A small helical binder against a Pseudomonas FCP1 homology domain

The starting design is a 66-residue minibinder that rests mainly its first and third helices, and the loop after the third, against an FCP1 homology domain-containing protein from Pseudomonas. Nothing here was measured in a lab: every structure and every effect is a computed prediction.

Target: MIIFLDIDGVLHPLFPRRDRPPSESEPLAYLPRFSAVLRDFPSTKVVISSTWRVRRTLDELRSLFPQDLQSQIIGATPSFPDSRRPGGREAEAMSWLDSHPEHKSWIALDDCAVCWFSMSKLIFCNDGFRSEEDAQLRCALSYELLDS

Starting binder: MDREYYEIYRDFEFLLEAFDPEEAMERMREKYPDLTLDDVIEIVEFFHIFGQLDDEEVEDILRAYQ

Structure prediction before any mutation:
């Protein structure tokens, strides 16, 4: 299973949030929760679909993650000029899958719902990967294991 | 706090990905005519602290918004 992963609005809030504990207003504040999912589903791979990929190499993106999980971070989507248009991130993700035919099943973890058309594949993040998003992702990954 | 606030930060992020600072800020002014320089300073400082922007990018954006 491939997770197309956004960073801003997923691994930390997109904007300053005074309605959340201060510990959740730090860079990558939600990364420990996401990391726990990757540890529980070690066959899952991550492809970065974030604006962070525009100015960073794959090795730099991997270094954001705990060392034991870096091998699960296998790529980044191509950057198209229309990424924000309806379905724009899905188009980038489908281009990545077209060049990696060994990978067939996917989900997206993103706070930009308009960027995706395949709503059944999107786990919408409400400005952070919190307990509700965690439960939805674990449900989707568990279902994929049963189908494979 | 505010869903409009979230939309401003999201547009800011995506426009800077898609366009150079001068065009991105022109589009921000058109969509958010009430957005002040102080508002933009707050946004870029947040993105700077969170690692999205380096010092040079912050300077370029602030110059373009004036």
């Amino acid at each position: 299973m491939i997770i197309f992963l956004d960073i801003d609005g997923v691994l930390h809030p997109l904007f300053p949030r005074r309605d959340r504990p201060p510990s959740e207003s730090e860079p990558l504040a939600y990364l420990p929760r996401f990391s726990a999912v990757l540890r529980d589903f070690p066959s899952t791979k991550v492809v970065i679909s974030s604006t962070w990929r525009v100015r960073r190499t794959l090795d730099e993106l991997r270094s954001l993650f705990p060392q034991d999980l870096q091998s699960q971070i296998i790529g980044a989507t191509p950057s198209f000029p229309d990424s924000r248009r309806p379905g724009g991130r899905e188009a980038e993700a489908m281009s990545w899958l077209d060049s990696h035919p060994e990978h067939k099943s996917w989900i997206a973890l993103d706070d930009c719902a308009v960027c995706w058309f395949s709503m059944s594949k999107l786990i919408f993040c409400n400005d952070g990967f919190r307990s509700e998003e965690d439960a939805q992702l674990r449900c989707a990954l568990s279902y994929e294991l049963l189908d494979s | 706090m505010d869903r409009e606030y979230y939309e401003i930060y999201r547009d800011f992020e995506f426009l800077l990905e898609a366009f150079d600072p001068e065009e991105a800020m022109e589009r921000m002014r058109e969509k958010y005519p009430d957005l002040t320089l102080d508002d933009v300073i707050e946004i870029v400082e947040f993105f700077h602290i969170f690692g999205q922007l380096d010092d040079e990018e912050v300077e370029d954006i602030l110059r373009a918004y004036q």

The binder's Y5, Y6, Y9 and F46 gather around a hydrophobic target loop, L14, F15 and P16. Farther along helix 1, E13 lies near the target's acidic D8, and E17 forms a salt bridge with target R53. The binder's F50 meets target H12 and S25 to P27, while its Q52 reaches target D8 and W52. All changes are to the binder, and each variant is compared with the parent, the best design so far.

What does R10Q, in helix 1, do? The predicted effect is neutral. Arginine leans on target L14, whereas glutamine only grazes L14, R84, D111 and C112, so the long, charged side chain seems dispensable.

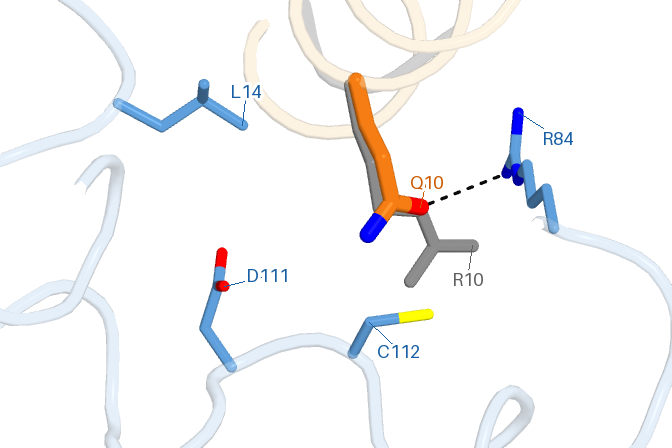
R10Q beside target L14, R84, D111 and C112, with the old side chain gray, the new one orange and target residues blue. Only one of the repeated predictions is pictured each time, with dashes for its possible hydrogen bonds; some don't hold up in repeat predictions, and the text doesn't count them.

How does Q52I, in the loop, fare? The modelled interaction stays about the same. Isoleucine cannot make glutamine's hydrogen bond to target D8 but still touches D8 and W52, and that nonpolar contact may be enough.

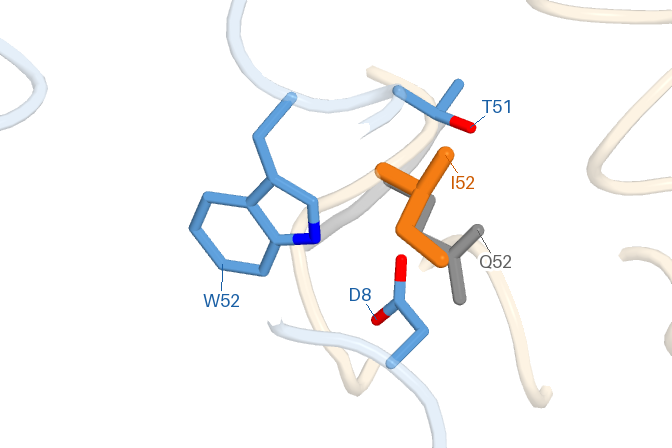
Q52I with target D8, T51 and W52.

What follows from F47Y in helix 3? It is expected to reduce affinity. Phenylalanine only brushes target L14, and the tyrosine variant has no reliable placement to inspect. The added hydroxyl may lack room, so F47 stays.

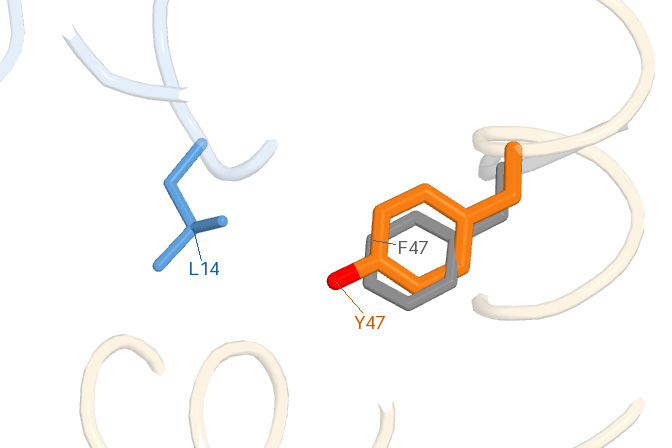
F47Y next to target L14.

Does G51P, in the loop, matter? By the model, binding is about as likely as before. The backbone hydrogen bond to target R56 survives, and proline adds contact with target W52. Glycine's flexibility appears unnecessary.

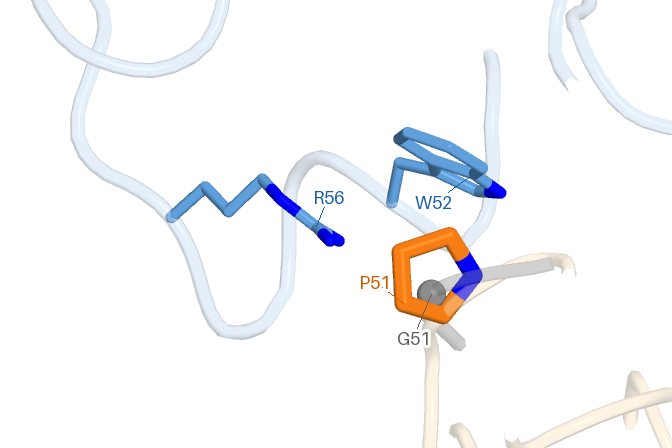
G51P with target W52 and R56.

What about reversing a charge in helix 1 with E13R? The predicted effect is strongly negative. Glutamate hydrogen-bonds to target T51 but sits near the like charge of D8, which might seem to invite arginine. Yet the variant cannot be placed with confidence, and the contacts do not explain why.

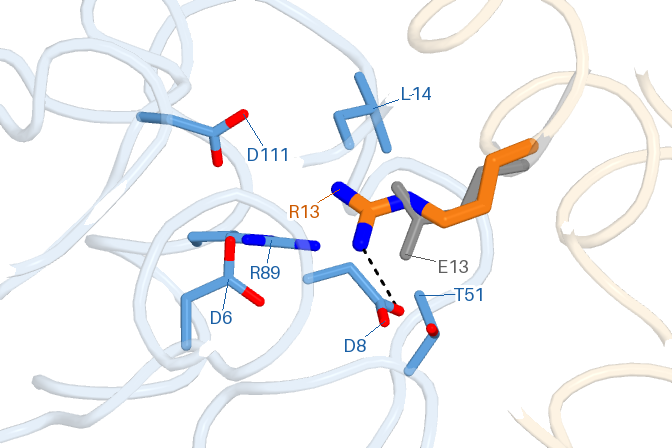
E13R among target D6, D8, T51 and R89.

And an acid in the loop, G51E? Predicted affinity hardly moves. Like glycine and proline, glutamate bonds to target R56 through its backbone, which suggests that the side chain matters little.

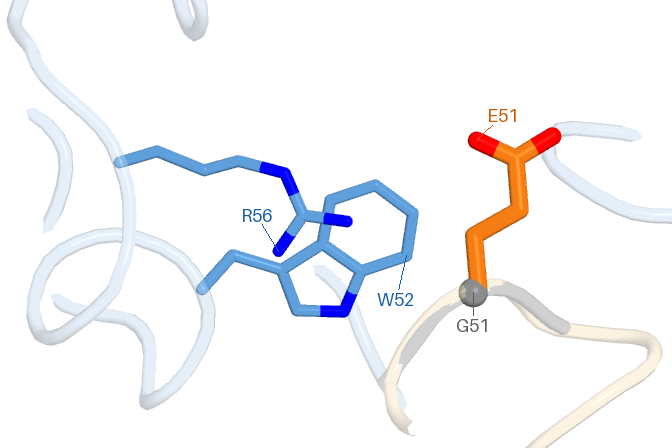
G51E with target W52 and R56.

What happens when E17D, F50L, G51D and E57L come together? The modelled interaction gets weaker, and no dependable pose emerges. The changes shorten the acid that pairs with target R53, remove the ring beside target H12 and P27, put an acid in the loop and delete the charge that pairs with target R55. No single one can be blamed, and none is kept.

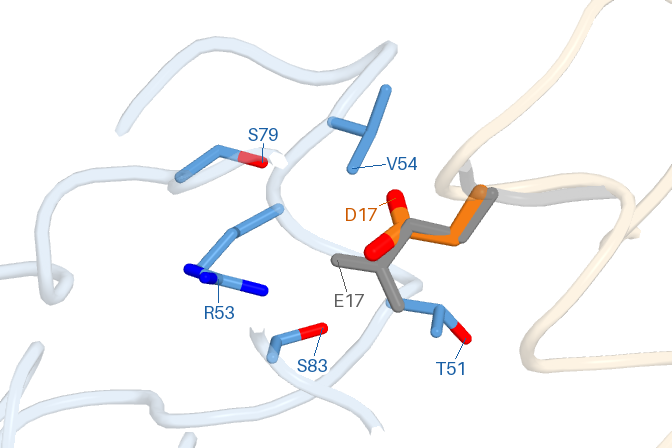
E17D with target T51, R53 and V54.

Does Y5F, early in helix 1, make a difference? The predicted effect is negligible. Either ring rests against target F15, so the hydroxyl seems to add little.

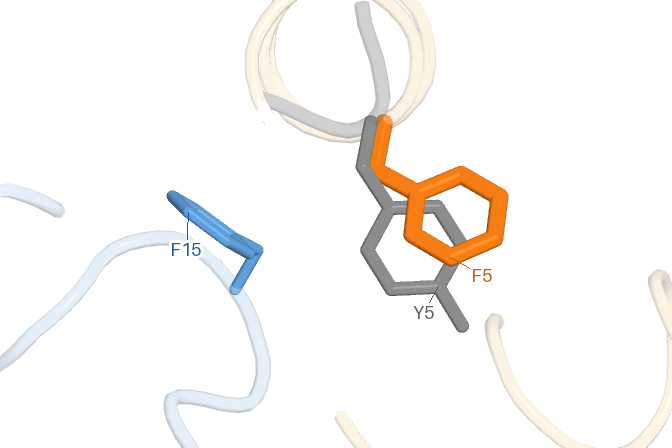
Y5F beside target F15.

What comes of trimming helix 1 with F14A? Expected affinity is essentially unchanged. Phenylalanine touches target T51, R84, R89, C112 and C115, while alanine reaches only R84. A residue can evidently have many neighbours without being essential to the prediction.

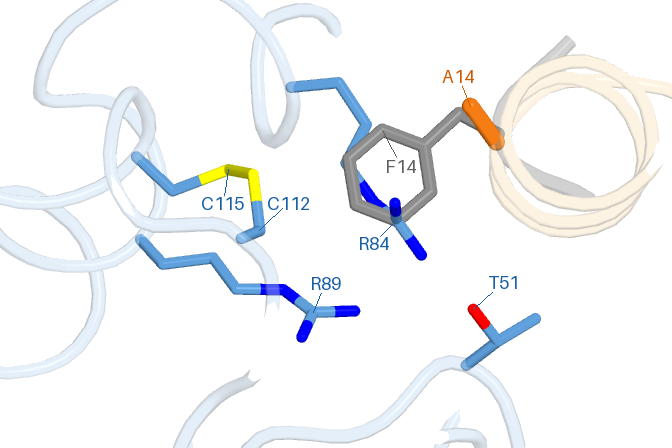
F14A with target T51, R84, R89, C112 and C115.

How does the loop take Q52R? The modelled interaction holds level. Arginine replaces the hydrogen bond to target D8 with a salt bridge, stays against W52 and adds a backbone hydrogen bond to R55. Glutamine, isoleucine and arginine all touch target W52, which may matter more than how they meet D8.

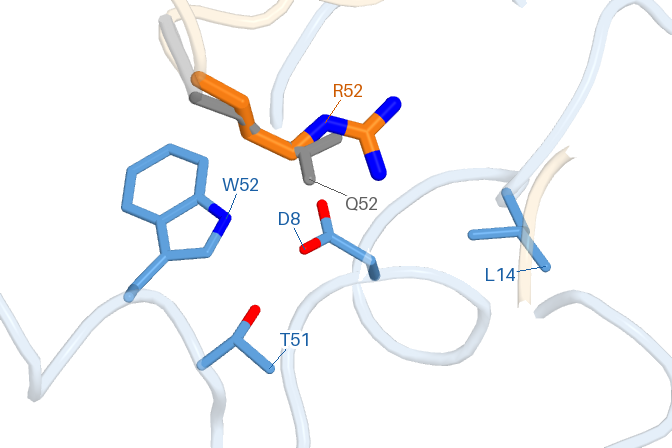
Q52R with target D8, T51 and W52.

What does E17F do in helix 1? The model finds binding about equally likely. The salt bridge to target R53 goes, but so does the like-charge approach to E92, and the ring lies against T51, V54 and R55. These gains and losses may cancel.

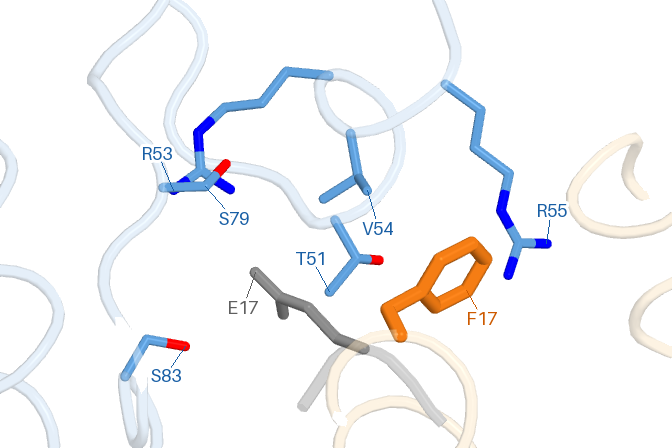
E17F with target T51, R53, V54 and R55.

What about F46Y in helix 3? The modelled interaction gets stronger. The ring keeps its place against target L14, F15 and P16, and the new hydroxyl hydrogen-bonds to the backbone of P13 and F15. It probably helps by satisfying polar backbone groups within an otherwise greasy patch. This variant becomes the parent.

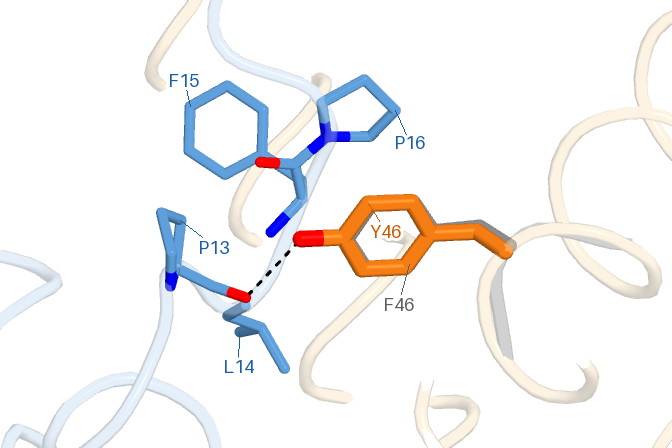
F46Y with target P13, L14, F15 and P16.

How does Y5W fare in helix 1? It is expected to enhance affinity. Target F15 remains the partner, and tryptophan's broader ring plausibly covers it better than tyrosine or phenylalanine can. Elsewhere, the binder's F14 gains contact with target S83 and its E13 loses the hydrogen bond to target T51. W5 is carried forward.

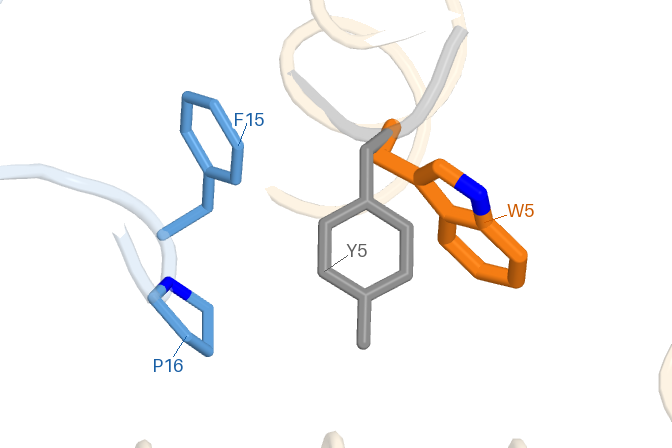
Y5W with target F15 and P16.

What is the joint effect of Y9F, R10Q, I49Y and Q52L? The design is more likely to bind, by the model. F9 keeps tyrosine's contacts with target L14, F15 and P16. Q10 still touches L14 but loses arginine's contact with C112 and its hydrogen bond to the D111 backbone. Where isoleucine only skimmed target P27, Y49 lies against E26 and P27 and hydrogen-bonds to E26. L52 gives up glutamine's hydrogen bonds and nestles against target T51 and W52. The added reach of Y49 is a plausible contributor, but credit cannot be divided, and all four enter the parent.

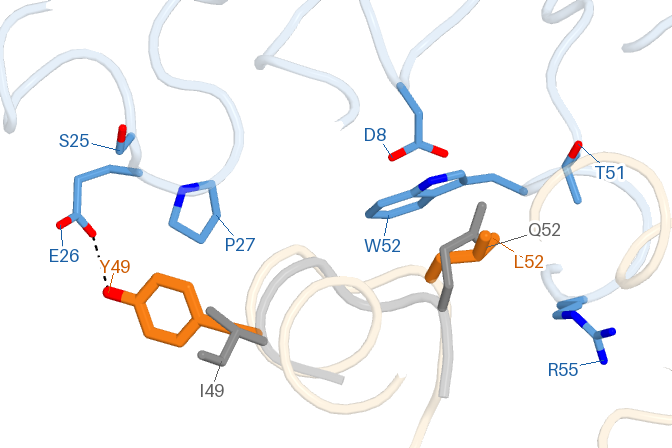
Q52L and I49Y with target E26, P27, T51 and W52.

And W5Y, F14E, Y49V and G51W together? The modelled interaction gets much weaker, leaving no trustworthy pose. The set shrinks the ring on target F15, removes the hydroxyl that bonds to target E26, swaps the ring near target R84 and C112 for an acid, and crowds the binder's loop with tryptophan. Any of these could contribute, and the parent stands.

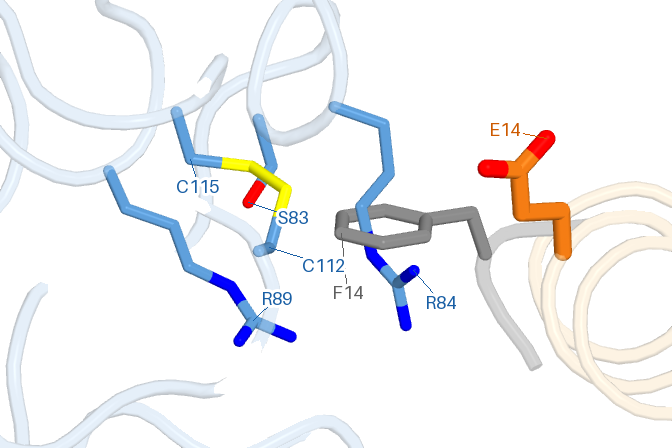
F14E with target S83, R84, R89, C112 and C115.

What results from D2Y, Y6R, P21D and F47W? The combination is expected to reduce affinity sharply. Y2 keeps touching target F15, relieves a like-charge pairing with D19 and bonds to the R18 backbone. D21 turns a glancing contact with target R55 into a salt bridge. However, R6 loses tyrosine's contact with target L14 and hydrogen bonds to D111, and it approaches the positive R17. At position 47 the ring shifts from target L14 to W52. The new contacts apparently do not offset the disruption, whose source is unclear from this variant alone, and the set is dropped.

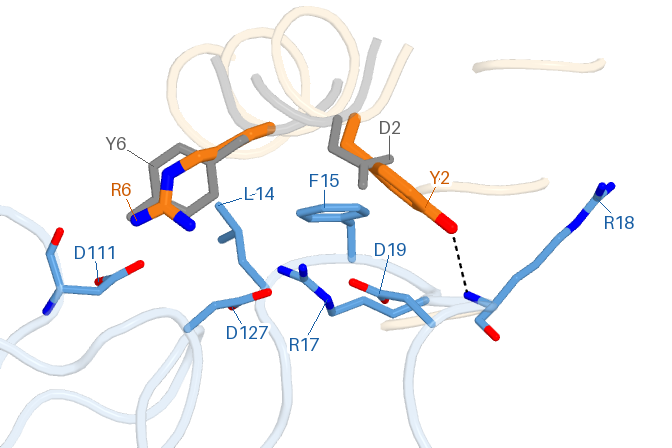
Y6R and D2Y with target F15, R17, R18, D19 and D111.

What does E13K do in helix 1? The predicted effect is positive. Glutamate sits near the like charges of target D6 and D8, while lysine lies against D8 and T51 without that repulsion. The binder's E7 also gains a salt bridge to target R84, and its Q10 a hydrogen bond to target D111. Charge cannot be the whole story, given the result for arginine: lysine's slimmer tip may fit better, or the altered parent may matter. K13 is kept.

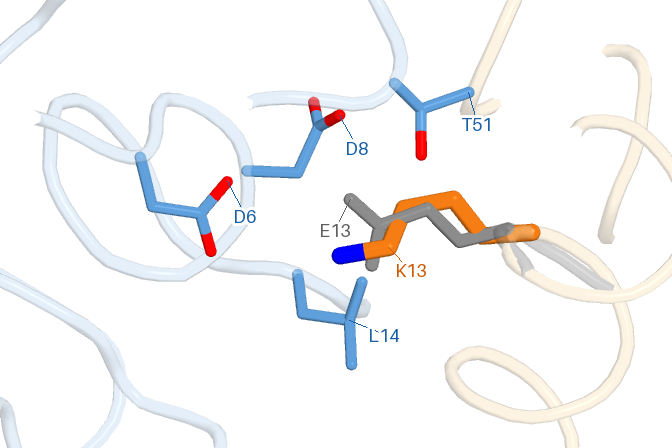
E13K with target D6, D8, L14 and T51.

How does Y6R fare by itself? Predicted affinity is about the same. Arginine loses contact with target L14 and the hydrogen bond to the D111 side chain, but retains F15 and the bond to the D111 backbone, which may suffice. The parent keeps Y6.

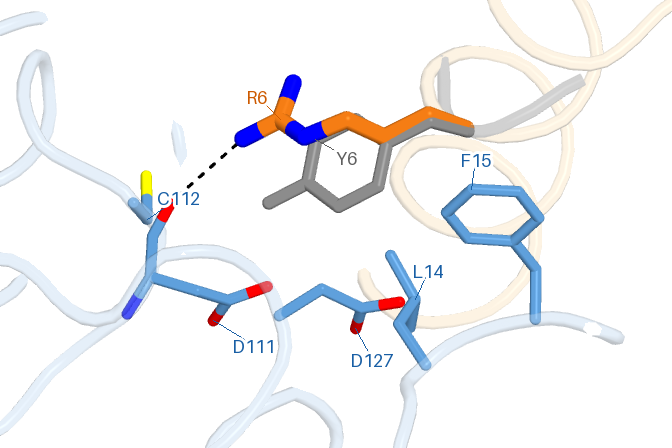
Y6R with target L14, F15 and D111.

And F47W by itself? The design is far less likely to bind, by the model. Phenylalanine sits against target L14, and the tryptophan variant yields no reliable pose. Tyrosine also fared poorly here, suggesting a space too tight for a larger ring. This change could account for much of the loss in the earlier set containing it, although the parent differs.

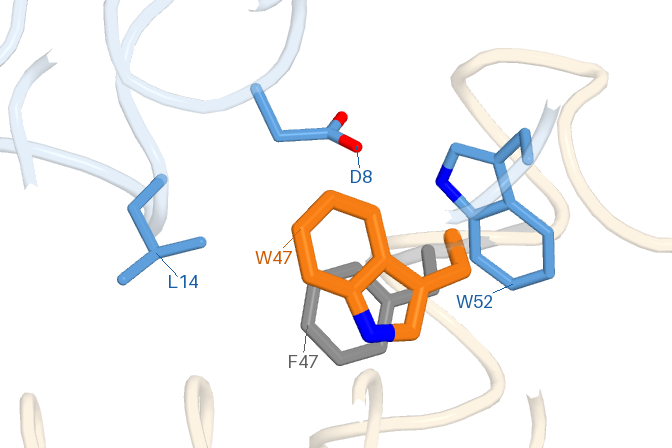
F47W with target D8, L14 and W52.

The best design overall carries Y5W, Y9F, R10Q, E13K, F46Y, I49Y and Q52L. Its interface is modelled with confidence, and its predicted interaction is far stronger than that of the start.

Final binder: MDREWYEIFQDFKFLLEAFDPEEAMERMREKYPDLTLDDVIEIVEYFHYFGLLDDEEVEDILRAYQ

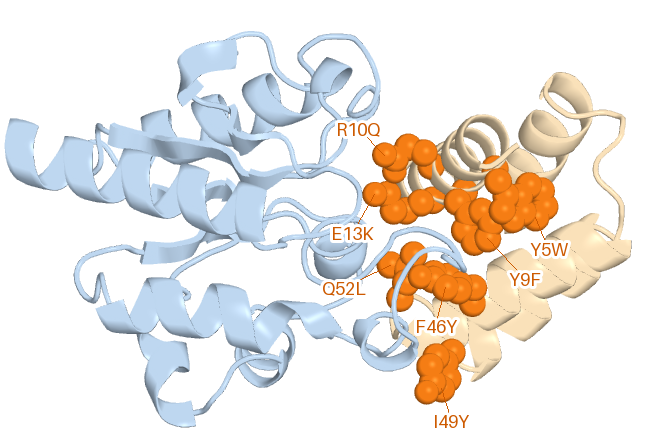
The whole final complex, with the target pale blue, the binder pale orange and side chains that differ from the start as orange spheres.

For this target, the predictions favor aromatic cover over its L14, F15 and P16: tryptophan at binder position 5, a ring at 9, phenylalanine at 47, and tyrosine at 46 to bond with the loop's backbone. They favor lysine at binder position 13, near the target's acidic D6 and D8. Y49 and F50 cover target E26 and P27, and L52 meets target W52, though none of these three residues was tested alone. Binder positions 6, 10, 14, 17, 51 and 52 tolerate the single changes tried, so their contacts appear negotiable. The predictions argue against rings larger than phenylalanine at 47, against assuming that arginine can stand in for lysine at 13, and against judging a change by its new salt bridges alone.